Side-chain choices for a minibinder against an Rpn family protein

A tryptophan, the only one in the binding site, lies at one end of a helical stretch in which hydrophobic side chains mingle with glycines and charges. It belongs to our target, an Rpn family recombination-promoting nuclease/putative transposase from Eubacteriales. All structures and binding effects here are model predictions, and experiments might show otherwise.

Target sequence: MNNLETNDVAANLSDFALFLTVMKHKEAYQNTLSIILEEPDIRLKEVKVEQVILNKSGRRAIRLDAWALSEDERAFDMEMQNRADQDSLPKRSRFYQGLMDSPILKSGKKTRYKYLPSTTIIFITQDDIFKKDLAKYTFTEQCEEVEGLKLEDGTTKIFLNMTSKNGSKELISLLQYMKSTDINNPEIQVRDKRLLDLDKIVTQVKESEEWEAVKMDILDIGIQKGIEQGMERGLEQGKKQGIEALIETCKKFHISKEDTRNQIMEKFDLAEEKADEYLEKYWK

The starting binder, 66 residues in three helices: DDEDEAEDELIEMIDELVDIIKSYKAGDGSFKERARELLKRVRERFPDDEDDEVIQFLILILKVML

Predicted starting complex, target first:
């Protein structure tokens, strides 16, 4: 049956496209946070999830993936990371903290630091980046000189991974569900109602026109990148062929290797080192 | 030469991916088996490139079609 294909070949919540599409639904975000924070009564009033459209120009803006605000005014950002995006997550969490704080709402002299909301930034990774074999690591500011003294600046950073099995049964069940998104996944240790409710939303999303549109956007980007790569290869191959022909011509007319290098550099706008590479290859 | 061979194979996979995407958009049901086979080939050929952005994007595209 197709259940084994879902584990290895179909989109899971660990894939950011499905993750973002599901987390647009306030109840899905709320159930997920409830499990992560161990807060069964958490209630969200607002969810903002950016539809990440990757632009070829490098001006793409992956800012905050999935932002939420609770009824008691705590702000959350939840980031699903693939392995290619794991570049220095601790420093990235610092950058994202700045993104959460920079839109100070009050202007003028009434702006007060007491109005900064408490913030929790959550990264979900495939691998355990701290390698201490815990599913969840929670970081807050602490004083170096006095053990146990916390700054209490309202910031919290949580790092979750899908590798460790050391955590609450509810959290492990959620993370394993994200890794292989099937409610019958044998790695689910407990059938928590919040997880079951999340699965209902995931199922609805996978059958929705909303998800189909997201898939089409991703496929269009794939075609565009394939065309760009083919154009770059075509231009590079033409350049290589032109340089080879220049070298052959220079050899036939008894032009020195040094003068040939200068011609390559001039005609193809290459640095000396690169021109030398072509001469080593073709000057035989 | 080994890097040239790997680069050529990746380019072929990208060309095949584009063709599969076109079949998907046309409603041609043959895309599914082709996507599954290409996904398997990508994972087998580049097993150590899990942190490569191009390989990961190839995998994402294939997974969303399946």

Each variant is made from, and compared with, the best design so far, called the parent. Mutations are always in the binder.

We begin with I11W in helix 1, where Ile11 rests against the target's Arg233. The mutation is expected to make little difference, and the parent stays. The tryptophan keeps that contact and reaches target Gly230, so there seems to be room for a ring but little reward.

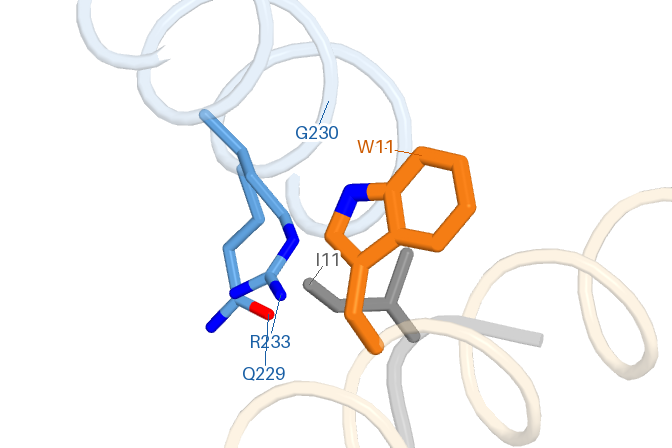
I11W near target Gln229, Gly230 and Arg233, with the old side chain gray, the new one orange and target residues blue. Only one of the repeated predictions is pictured each time, with dashes for its possible hydrogen bonds; the text follows the consensus of the predictions, so the two can differ.

The second variant pairs I21Y with L66F. Ile21 in helix 1 lies against target Leu219 and Ile223, while the terminal Leu66 touches target Val9. Together they are expected to hurt greatly. No reliable bound pose emerges; either ring may be too bulky for its place.

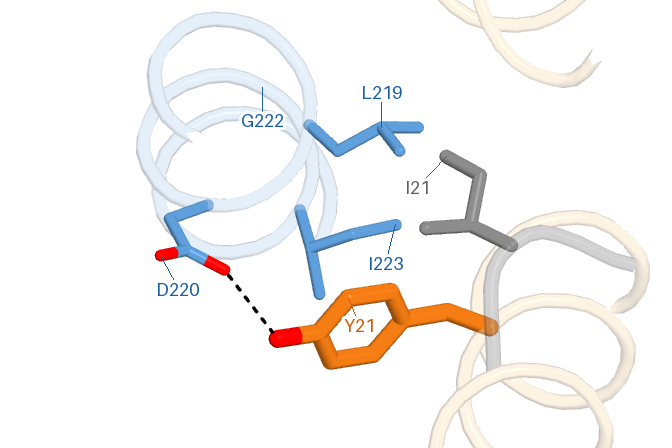
I21Y beside target Leu219, Asp220, Gly222 and Ile223.

V18K changes a helix 1 valine that contacts target Ile223. This is expected to hurt. The lysine cannot be placed with confidence, but a charge probably suits this nonpolar patch poorly.

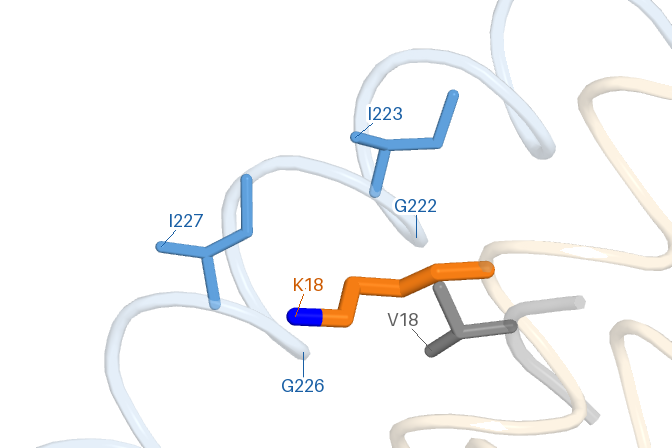
V18K with target Gly222, Ile223, Gly226 and Ile227.

Next come I14Q, I21M, Y24D and K63F. In helix 1, Ile14 touches target Gln229, Ile21 meets target Leu219 and Ile223, and Tyr24 covers target Met216 and Leu219 while hydrogen bonding to Glu212 and Lys215. Lys63 in helix 3 lies along target Ala10 and Ala11 and forms a salt bridge with Asp15. The set is expected to hurt badly. Its pose is uncertain, and lost packing or lost polar bonds could each be responsible.

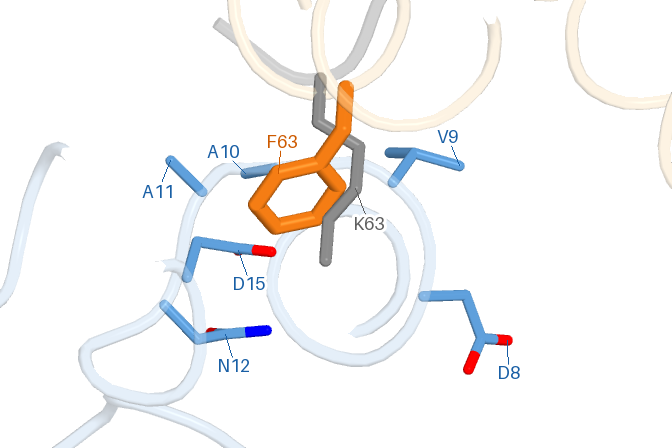
K63F, overlaid on the parent's pose, beside target Asp8 through Asn12 and Asp15.

Another variant combines D8E, I11W, L39Y and V64D. The binder's Asp8 and Ile11 both contact target Arg233, Leu39 in helix 2 touches target Val9, and Val64 in helix 3 nestles among target Trp211, Lys215 and Ile218. We expect these mutations to hurt severely. Without a dependable pose, burial of aspartate at position 64 is a reasonable suspect, though its effect is not isolated.

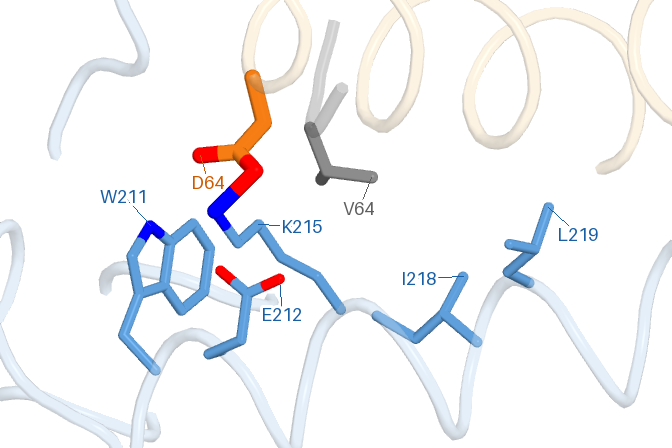
V64D among target Trp211, Lys215, Ile218 and Leu219.

Now take R43K, D51L, E53L and L66F. Arg43 in helix 2 hydrogen bonds to the backbone of target Asp8. Asp51 in a loop grazes target Arg83 and Ala84, Glu53 in helix 3 grazes that same alanine, and Leu66 touches target Val9. The combination is expected to hurt. Its contacts are unresolved, but lysine may fail to reproduce the arginine's hydrogen bond.

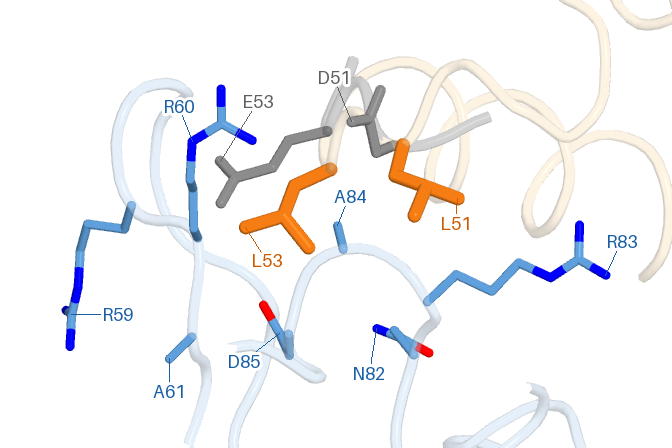
E53L and D51L near target Arg59, Asn82, Arg83 and Ala84.

E7K, L39G, E50D and L60K span all three helices. Glu7 just reaches target Arg233, Leu39 meets target Val9, the loop residue Glu50 pairs with target Arg83, and Leu60 leans on target Phe16. This variant is expected to hurt a great deal. It has no trustworthy pose; replacing the leucines plausibly costs hydrophobic contact, and glycine may also loosen helix 2.

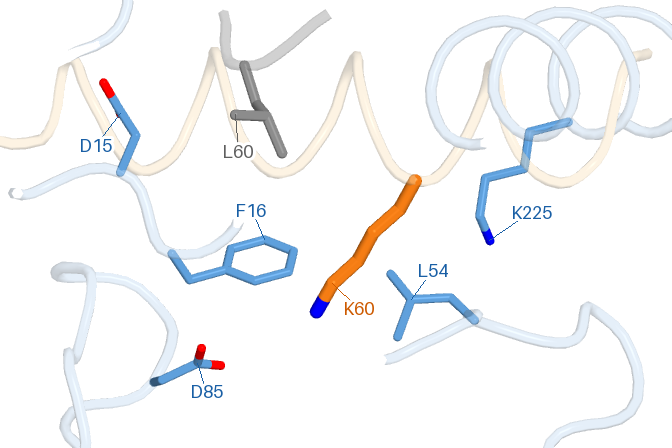
L60K, overlaid on the parent's pose, near target Asp15, Phe16 and Leu54.

Consider Y24F, R36K, E50K and E53R. Tyr24 hydrogen bonds to target Glu212 and Lys215, Arg36 in helix 2 has no lasting target partner, Glu50 pairs with target Arg83, and Glu53 skims target Ala84. The changes are expected to hurt substantially. The binding mode is unclear, but phenylalanine lacks the tyrosine's hydroxyl, and the new positive charges may repel nearby target arginines.

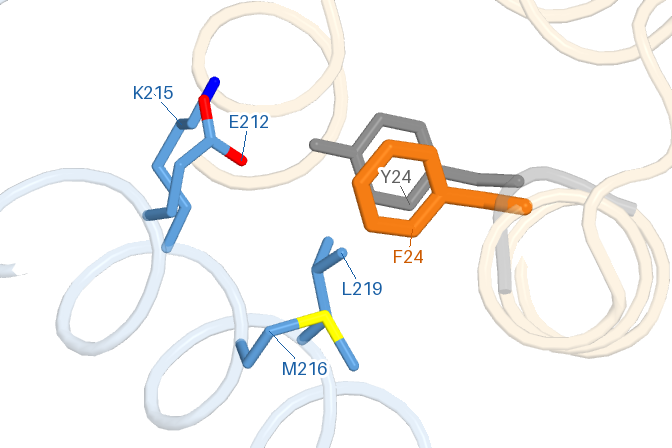
Y24F with target Glu212, Lys215, Met216 and Leu219.

I14Y replaces the helix 1 isoleucine that touches target Gln229. It is expected to help, and this variant becomes the parent. Tyr14 keeps that contact and adds target Lys225 and Gly226, while binder Val18 also settles against Gly226. Glycine has no side chain, so it likely leaves a flat stretch of helix that a ring covers well.

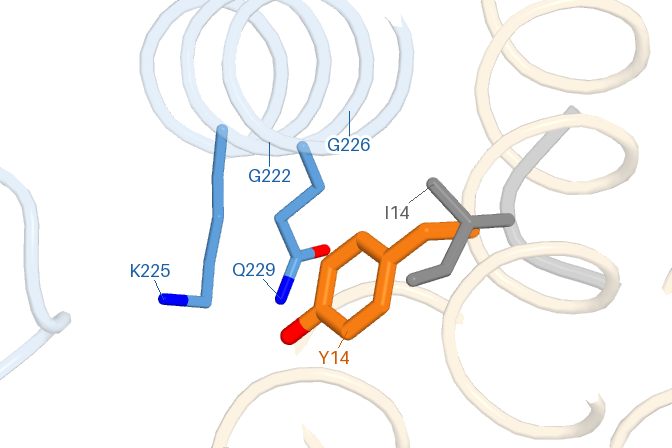
I14Y with target Gly222, Lys225, Gly226 and Gln229.

On this parent, M65F alters the helix 3 methionine lying against target Leu219. Expect it to hurt greatly. No convincing pose remains, suggesting that a flexible chain fits where a rigid ring does not.

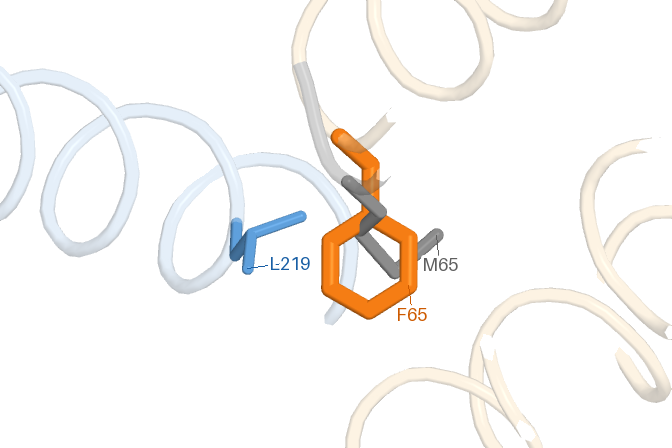
M65F beside target Leu219.

I21Y now appears alone, with the parent's Ile21 touching target Leu219, Gly222 and Ile223. By itself it is expected to hurt badly. The tyrosine's placement is uncertain, but crowding is a likely cause. This mutation could account for the second variant's result, leaving the effect of L66F unknown.

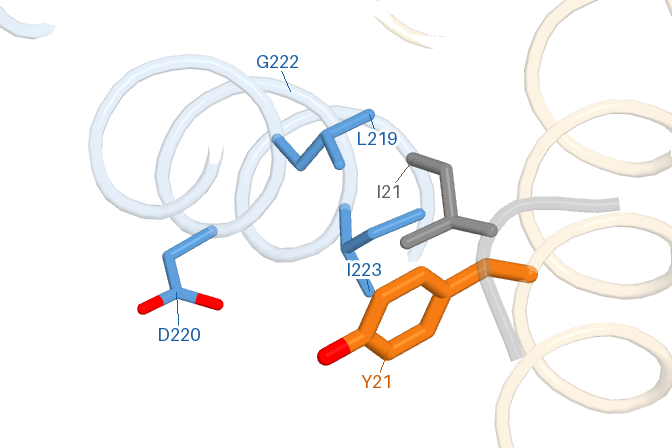
I21Y amid target Leu219, Asp220, Gly222 and Ile223.

R43M and V64S change the arginine that forms a hydrogen bond and salt bridge with target Asp8, and the valine beside target Trp211, Lys215 and Ile218. The pair is expected to hurt severely. The complex is poorly defined, and both could contribute: methionine lacks arginine's charge and hydrogen bond donors, while serine offers little nonpolar surface.

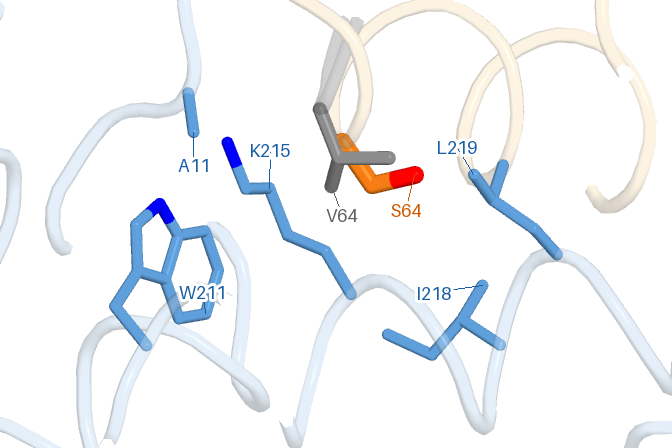
V64S near target Trp211, Lys215 and Ile218.

D19G and V54D follow. Asp19 in helix 1 has no consistent target contact, whereas Val54 in helix 3 rests on target Lys225. These mutations are expected to help greatly, and both pass into the parent. Asp54 stays against Lys225 and adds a salt bridge, Gly19 still has no steady partner, and binder Tyr14 loses target Gln229. The new charge pair is the likeliest explanation, although the two mutations are never separated.

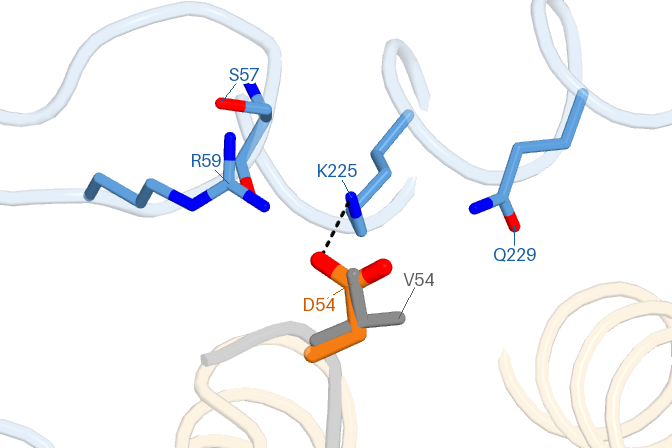
V54D with target Ser57, Arg59, Lys225 and Gln229.

Now consider D4E, E12D, K22R and E50M. In helix 1, Asp4 and Lys22 have no steady target partners, and Glu12 forms a salt bridge with target Arg233. In this parent Glu50 only brushes target Arg83. The set is expected to help, and it is kept. Asp12 retains the salt bridge, while Glu4 lightly touches target Lys240, Arg22 target Ile227, and Met50 target Arg83 and Ala84. Such faint contacts do not clearly explain the gain.

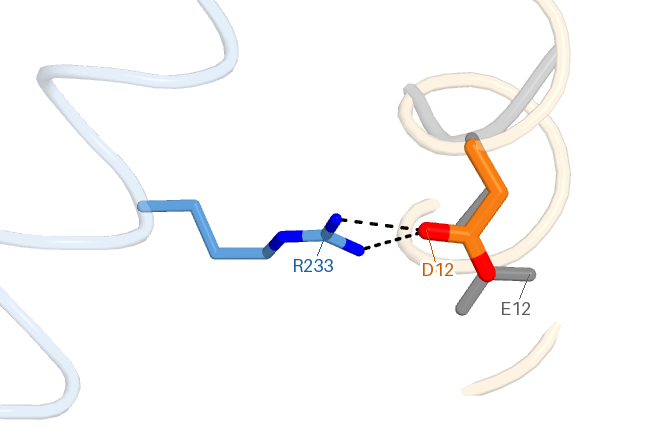
E12D beside target Arg233.

That variant is the best overall and is predicted to be far better than the start. It carries D4E, E12D, I14Y, D19G, K22R, E50M and V54D.

Final sequence: DDEEEAEDELIDMYDELVGIIRSYKAGDGSFKERARELLKRVRERFPDDMDDEDIQFLILILKVML

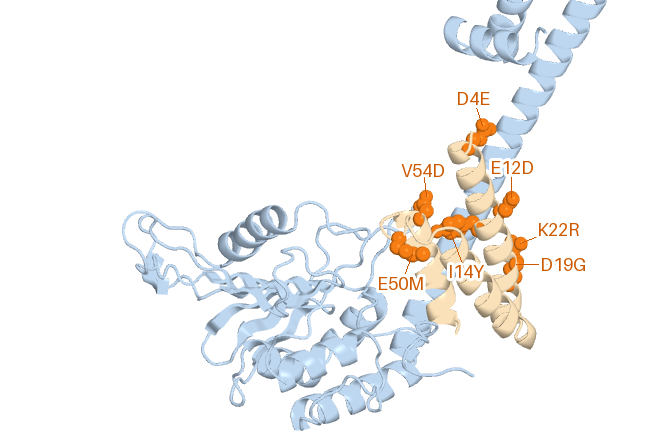
The final complex, with the target pale blue, the binder pale orange and side chains that differ from the start as orange spheres.

The predictions favor a binder that lays closely fitted nonpolar side chains along the target's helical stretch. That means an aromatic ring at binder position 14 over target Gly226, and aliphatic residues at 18 and 21 against target Ile223. It also means flexible Met65 on target Leu219 and small, hydrophobic Val64 beside target Trp211. Binder Tyr24, Leu39, Phe57, Leu60 and Leu66 extend the modelled interface, though none is varied alone.

Around this core, the predictions favor complementary polar groups: acids at binder positions 8 and 12 for target Arg233, at 53 for target Arg59 and at 54 for target Lys225. Binder Arg43 and Lys63 meet the target's acidic loop at Asp8 and Asp15. The clearest things to avoid are tyrosine at binder position 21, phenylalanine at 65 and lysine at 18. Less directly, the combined mutations argue against polar residues at 64 and against giving up Tyr24 or Arg43.